Side chains at the interface of a minibinder and a DUF1905 protein

The target was a DUF1905 domain-containing protein from the Terrabacteria group, possibly one domain of it: MATQFTAEVESTGKTTTGIRVPEPALDDLGAGRRPRVAATIDGGYVLRTTVGVHDGAPFLSVSGAVREQAGLAAGDMVEVSMQLDTTPVTIDVPEDLVAALAGQPEARAFFDGLTASQRRTFVDSVTGAKQPETRARRVERAVAALCAGQKRP

The starting binder was a helical protein of 93 residues: SKIEKLEELAEEIFDELGFEEEYGDVDQAYEDYQEEIQELRKKYSGDELEKLHLEAFEDFESDIEAILKEKKDEKEVEKKMEKIRKAYRKIMQ

Computed backbone of the complex, before any changes:
């Protein structure tokens, strides 16, 4: 179920912005006060976030990165089409980490049982390495940590 | 209850940090926390639910600390984390 509203991109701090969610729009979703939503802005950019609270009112956080990608600025009026976001979180596990985990079935099983945030931390540790030697070492360290039942690299 | 107060603390953390562009992972950490406590409520009640909820909140707190360490110097991270830990200790009294 989608709801639509027009809103201003508001400054929420020195470098931060947000979009106030009208109470009727939130009520239309029927999922409480803090649902996770997919908000399509001006029929283009899709912002996926949890409805928060700013100055006592429901708000969507709009980061500087989102503003750059969507071509937005504080003061802009936007058309928002918003619906509940039930999309499963997917984490792209790099091939070298997949291969290393395939050789260690217990580490693979433990990794698969982690939360999305925990899995992303392991993935980011590997993909954040720029040198091949560093990356190989981080893959080895990640697998060793998972074998030891550690939820973080 | 302790459960309700911990949920309120998690909301406050999200509201304070979720608007910062460098903390984009806060939204996912909060979603992970919400999903875990929702699943726990399906399976557990009473003292067992309370114990497991505390563990879920501690995982969330740990995720927040890791996220902050990626973007802030150690002094700023410690300041923010001490504020959270003080609120947690007050709830656990």
């Amino acid at each position: 179920m989608a709801t639509q509203f027009t809103a201003e991109v508001e400054s929420t701090g020195k470098t931060t912005t947000g979009i106030r969610v009208p109470e009727p729009a939130l009520d239309d979703l029927g999922a409480g006060r803090r649902p996770r939503v997919a908000a399509t802005i001006d029929g283009g950019y899709v912002l996926r976030t949890t409805v928060g609270v700013h100055d006592g009112a429901p708000f969507l956080s709009v980061s500087g990165a989102v503003r750059e990608q969507a071509g937005l600025a504080a003061g802009d009026m936007v058309e928002v089409s918003m619906q509940l976001d039930t999309t499963p979180v997917t984490i792209d596990v790099p091939e070298d980490l997949v291969a290393a985990l395939a050789g260690q079935p217990e580490a693979r099983a433990f990794f698969d049982g982690l939360t999305a945030s925990q899995r992303r931390t392991f993935v980011d540790s590997v993909t954040g390495a720029k040198q091949p030697e560093t990356r190989a070492r981080r893959v080895e360290r990640a697998v060793a940590a998972l074998c030891a039942g550690q939820k973080r690299p | 209850s302790k459960i309700e107060k911990l949920e309120e603390l998690a909301e406050e953390i999200f509201d304070e940090l979720g608007f910062e562009e460098e903390y984009g992972d806060v939204d996912q950490a909060y979603e992970d926390y919400q999903e875990e406590i929702q699943e726990l409520r399906k399976k557990y009640s009473g003292d067992e639910l309370e114990k497991l909820h505390l563990e879920a909140f501690e995982d969330f707190e740990s995720d927040i600390e890791a996220i902050l360490k990626e973007k802030k110097d150690e002094k700023e991270v410690e300041k923010k984390m001490e504020k959270i830990r003080k609120a947690y200790r007050k709830i656990m009294q």

The site spanned target strands carrying R36, T49 to H54 and F59 to S61, the loop residue R34, and a neighbouring region around T115 to R120, K151 and R152. The binder's first two helices lay against it, and its third supplied acidic side chains. All structures and binding outcomes here were predicted, with no affinity measurements behind them. Each round altered the best binder so far, the parent.

We began with Y30→A + Q34→R, which was expected to reduce affinity sharply. Binder Y30 had rested on target T50, while Q34 had only grazed target R34 and T50. The variant could not be placed reliably. Losing the ring or bringing arginine near arginine might each have been responsible.

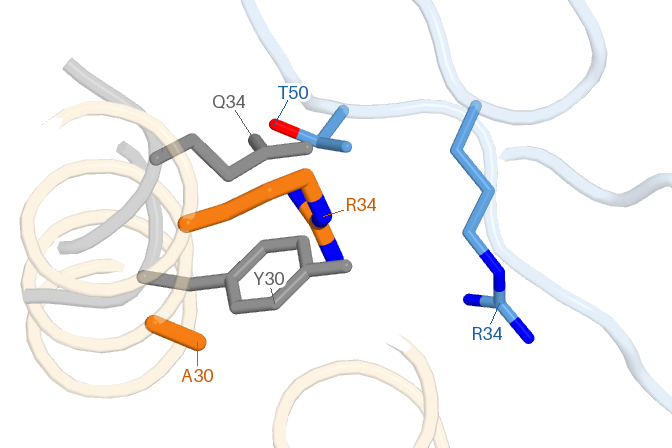
Y30→A + Q34→R laid onto the parent's pose near target R34 and T50, with old side chains gray, new ones orange and target residues blue. Here and below, any dashes link polar atoms that lie close in one sampled model; only those that persist from model to model count as bonds in the text.

E11→D, in the first helix, outperformed the parent in silico and was carried forward. The shorter acid kept the packing and salt bridge with target R34, and binder E31 gained a hydrogen bond to target T50. The nearly unchanged contacts offered little explanation.

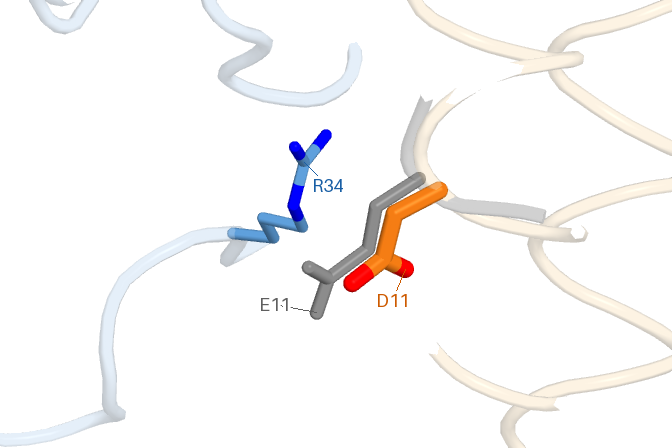
E11→D beside target R34.

A29→H + Y30→H was expected to be a much weaker binder. No convincing pose remained. A29 had sat at the fringe of target S117, so histidine might have crowded that spot, or been a poor substitute for tyrosine against target T50.

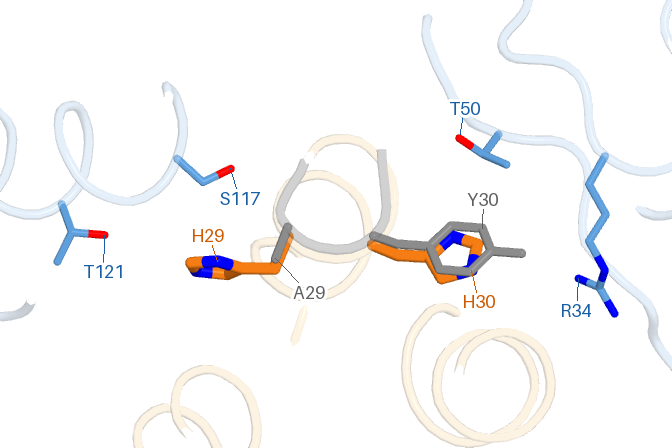
A29→H + Y30→H with target R34, T50, S117 and T121.

Y30→E underperformed badly in silico, also without a dependable pose. This substitution isolated position 30, and suggested that covering target T50 called for a broad ring that a flexible, charged side chain could not replace.

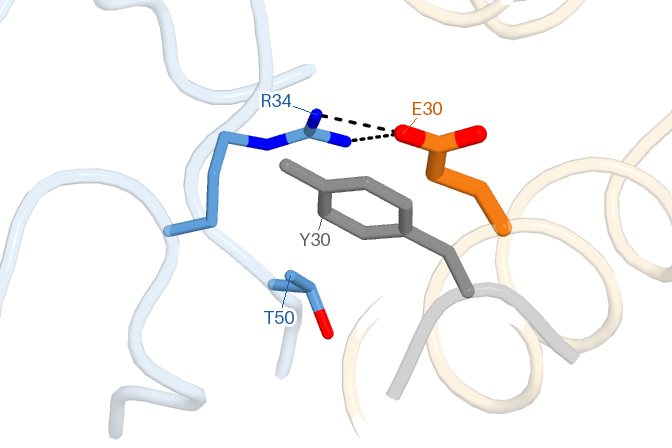
Y30→E near target R34 and T50.

For F14→Y + D15→M, affinity was expected to fall steeply. Binder F14 had lain over target T50 and G52, and D15 had formed a salt bridge to target R34 and a hydrogen bond to the V53 backbone. Methionine could make neither bond and tyrosine added a hydroxyl to accommodate, but with no trustworthy pose their effects could not be separated.

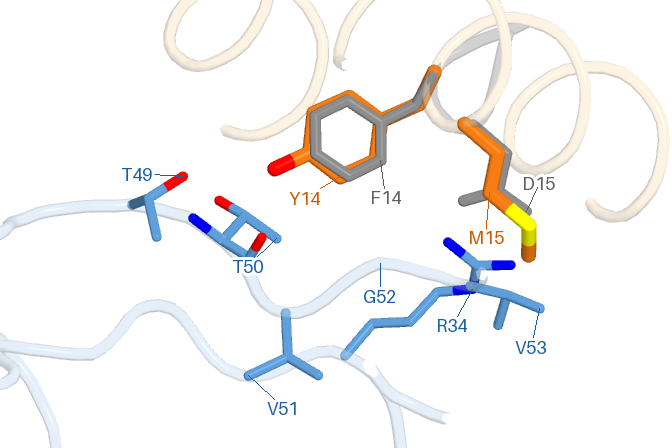
F14→Y + D15→M laid onto the parent's pose, with target R34 and T49 to V53.

F19→L performed about as well as the parent in silico and was not retained. The ring had touched target F59, L60 and S61, whereas leucine leaned on T16, and binder F14 lost target G52. A smaller hydrophobic group apparently sufficed in this parent.

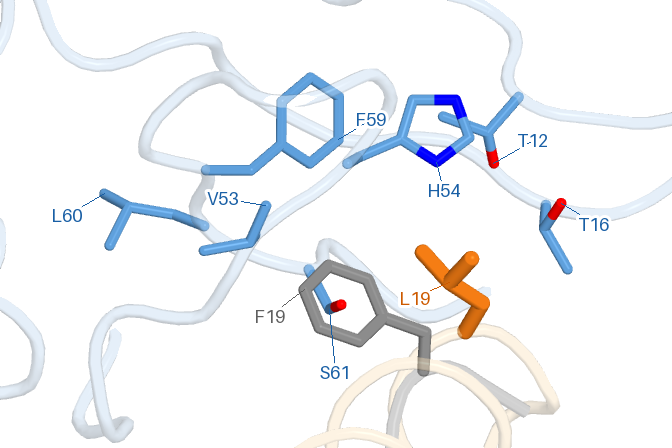
F19→L among target T12, T16, V53, H54 and F59 to S61.

Y23→P + E36→D was expected to enhance affinity, and became the parent. Neither old residue, both in the second helix, had held a steady contact. Now the pose shifted: P23 met target S63, and D36 nestled against target T115 and A116, hydrogen bonding to the backbone of A116 and S117. Binder E31 gained a salt bridge to target R36, and binder D25 no longer sat near the like charge of target D124. Proline often suits the start of a helix, and aspartate readily accepts backbone hydrogen bonds, so either could have helped.

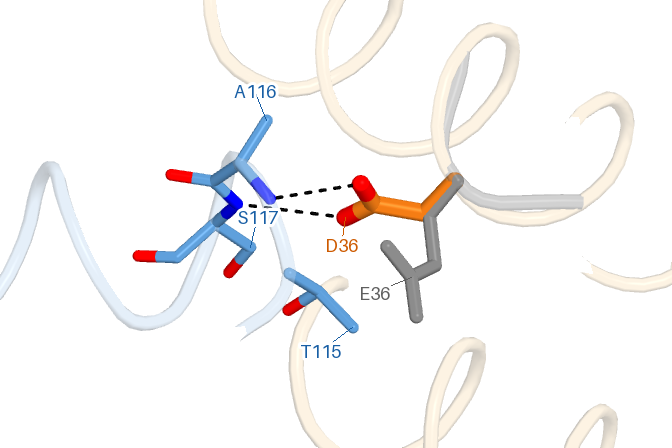
E36→D near target T115, A116 and S117, with the old binder laid onto the new pose.

With F19→G, the design was expected to be a weaker binder. The ring had by now been touching target T12, H54 and F59 to S61, while glycine merely skimmed the surface. Binder G18 also lost its backbone hydrogen bond to target S61. Removing the side chain probably left this patch uncovered and loosened the helix end.

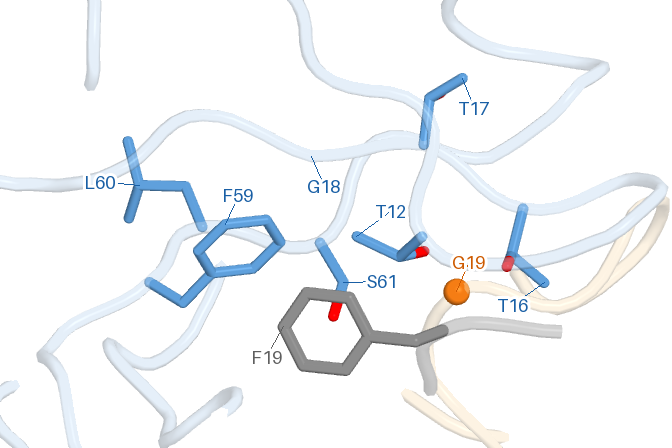
F19→G with target T12, T16 to G18 and F59 to S61.

D15→E was expected to reduce affinity greatly, and yielded no reliable pose. The charge was preserved and only one methylene added. Reaching both target R34 and the V53 backbone therefore seemed to depend on aspartate's exact length.

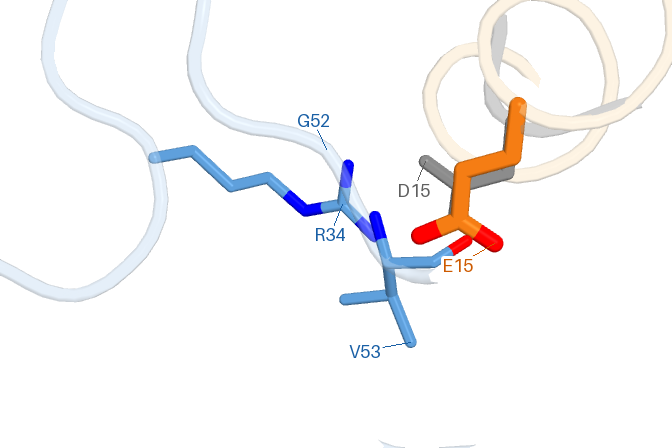
D15→E laid onto the parent's pose beside target R34, G52 and V53.

Next, D11→E + G24→E outperformed the parent in silico, and both were kept. Position 11 returned to its original glutamate, still paired with target R34. E24 gave a hydrogen bond to target S63 where glycine had offered nothing steady. That bond was a plausible source of the gain, though it was not tested alone.

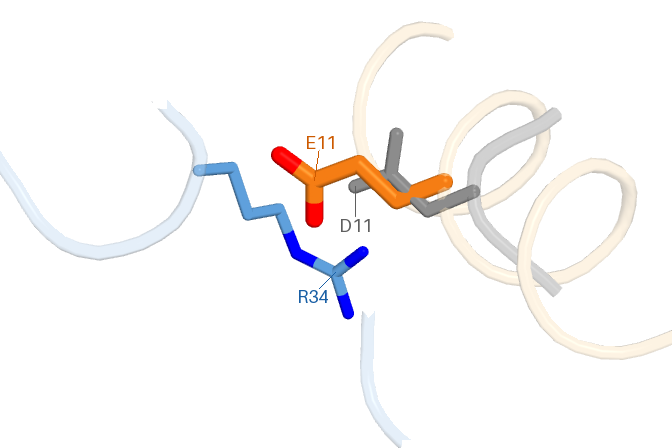
D11→E beside target R34.

G18→L was expected to give a stronger binder, and this became the new parent. Leucine preserved the backbone hydrogen bond to target S61 and added side-chain packing there, although binder F14 lost target G52. The extra buried surface, and leucine's greater helix preference, probably outweighed that loss.

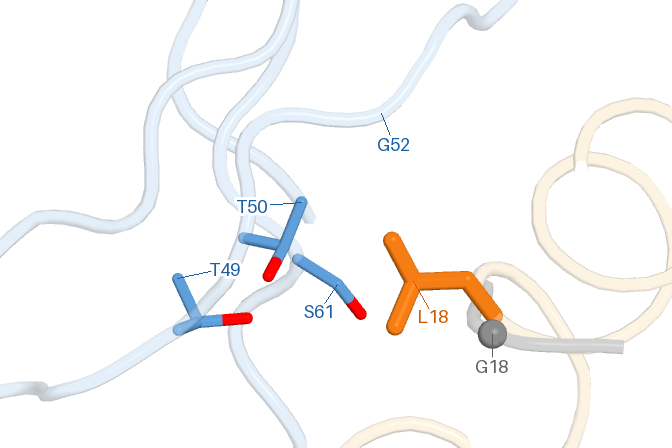
G18→L with target T49, T50, G52 and S61.

E55→I, in the third helix, underperformed by a wide margin in silico. Glutamate had only brushed target K151, and isoleucine held no steady contact. Binder D27 traded a hydrogen bond to target T49 for one to T50. These small changes did not explain so large a drop, though lost charge attraction might have contributed.

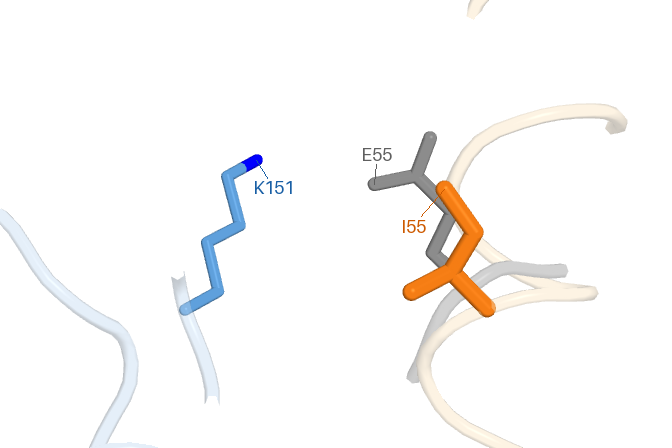
E55→I near target K151.

E21→A was expected to leave affinity essentially unchanged, and the parent stayed. This loop glutamate had been only faintly in touch with target T15 and T16, so it apparently contributed little. Alanine made no lasting contact, and binder F19 slipped off target V53.

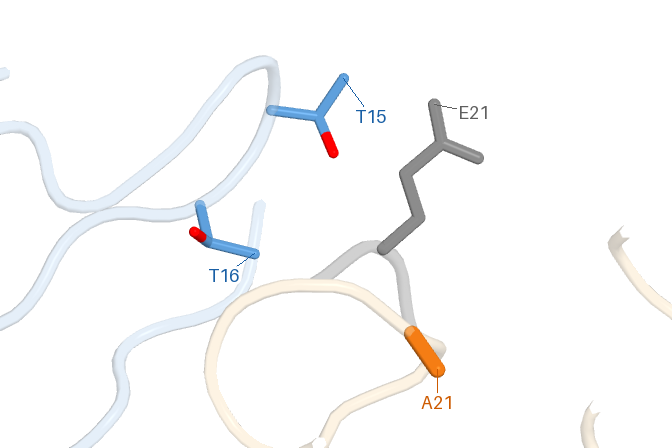
E21→A near target T15 and T16.

The pair E21→H + Y30→L was expected to be a far weaker binder. Neither new residue engaged the target steadily, so position 30 no longer covered target T50, and binder F19 lost target G52 and V53. The earlier single substitutions pointed toward the missing tyrosine, although histidine at 21 could not be cleared.

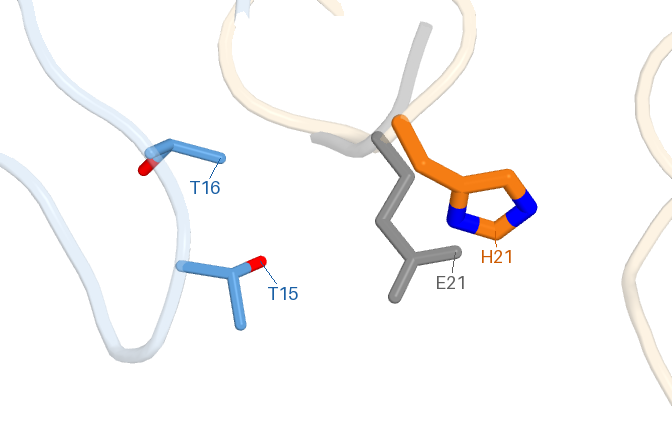
E21→H near target T15 and T16.

E24→S + D27→S underperformed severely in silico. Position 24 gave up its hydrogen bond to target S63. Binder D27 had made a salt bridge to target R36 and hydrogen bonds to T49 and the T50 backbone, whereas serine scarcely reached T49. A small neutral hydroxyl presumably could not stand in for these carboxylates.

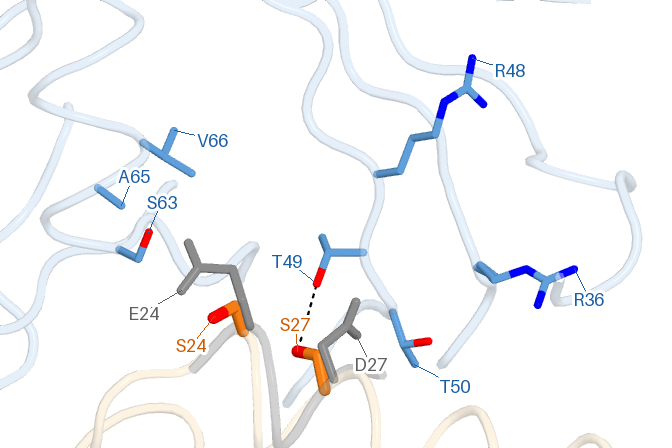
E24→S + D27→S with target R36, R48 to T50, S63, A65 and V66.

A large loss of affinity was expected from F19→E + E31→F. E19 hydrogen bonded to target H54 but abandoned most of the ring's packing. F31 still touched target R36, without the salt bridge or the contact with V89. Putting charge on a packing surface while removing it beside an arginine could have hurt at both positions.

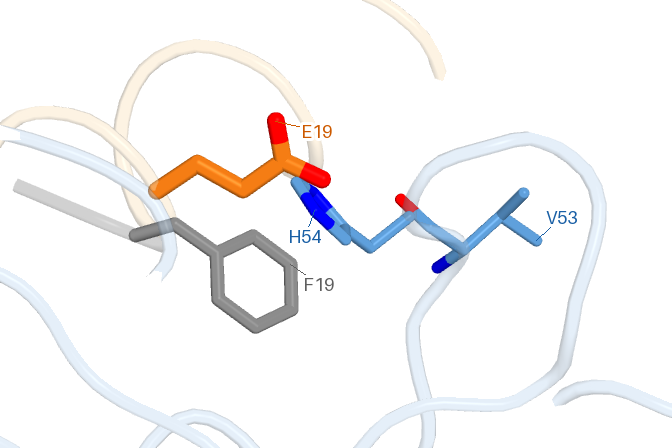
F19→E near target V53 and H54, with the old binder laid onto the new pose.

D27→S + D36→Y likewise underperformed heavily in silico. Serine again lost the bonds to target R36, T49 and T50, and tyrosine kept none of aspartate's hold on target T115 to S117. Two polar anchors had gone together, so their separate costs remained unknown.

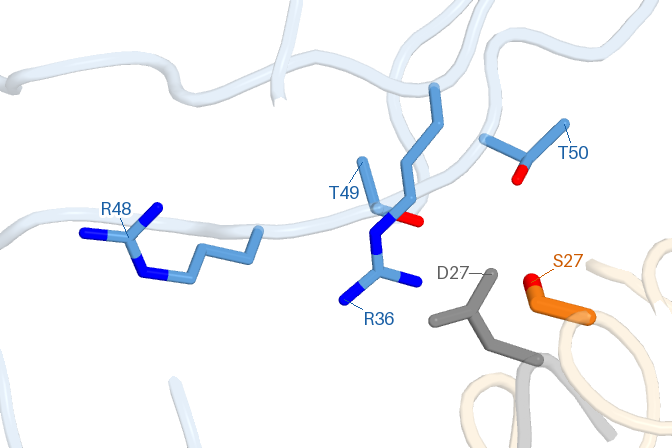
D27→S with target R36 and R48 to T50.

F19→L + E20→D was expected to reduce affinity. Leucine retained target T12, H54 and F59 but lost G52, V53 and S61, while position 20 stayed marginal to target T16. Leucine had been tolerated earlier, so either the ring mattered more in this parent or the loop aspartate carried a cost.

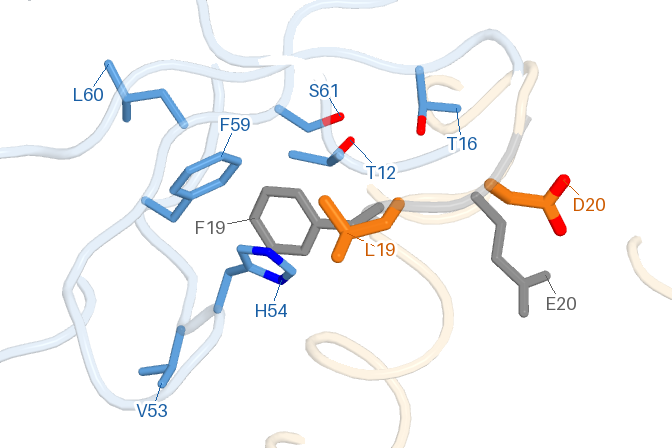
F19→L + E20→D with target T12, T16, V53, H54 and F59 to S61.

The best design was thus the one produced by G18→L, carrying G18→L + Y23→P + G24→E + E36→D relative to the start. It was expected to be a much stronger binder than the starting design, and its interface was modelled with confidence.

Its sequence was: SKIEKLEELAEEIFDELLFEEEPEDVDQAYEDYQEDIQELRKKYSGDELEKLHLEAFEDFESDIEAILKEKKDEKEVEKKMEKIRKAYRKIMQ

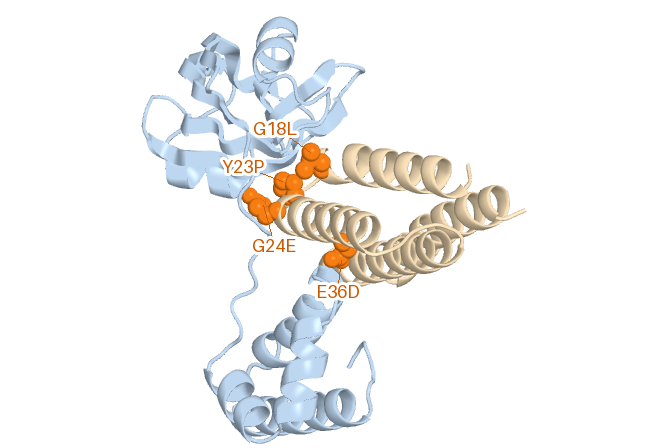
The final complex, with the target pale blue, the binder pale orange and side chains differing from the start as orange spheres.

What, then, did this target want? The predictions favored hydrophobic cover over its strands: binder F14 and Y30 on target T50, L18 on target S61, and a large nonpolar side chain at 19, with phenylalanine the safest choice. Around these they favored acids. Binder D15 linked target R34 to the V53 backbone, position 11 accepted either acid against R34, and D27 and E31 paired with target R36. Binder P23 and E24 met target S63, and D36 held the target backbone at A116 and S117. Binder D32 paired with target R120, and D59 and D63 with target R152, though these three were never varied.

The predictions argued against lengthening D15, replacing Y30, stripping the side chain from 19 or putting isoleucine at 55. Paired substitutions that removed the acids at 24, 27, 31 or 36 also fared poorly, whereas binder E21 could give way to alanine at little predicted cost.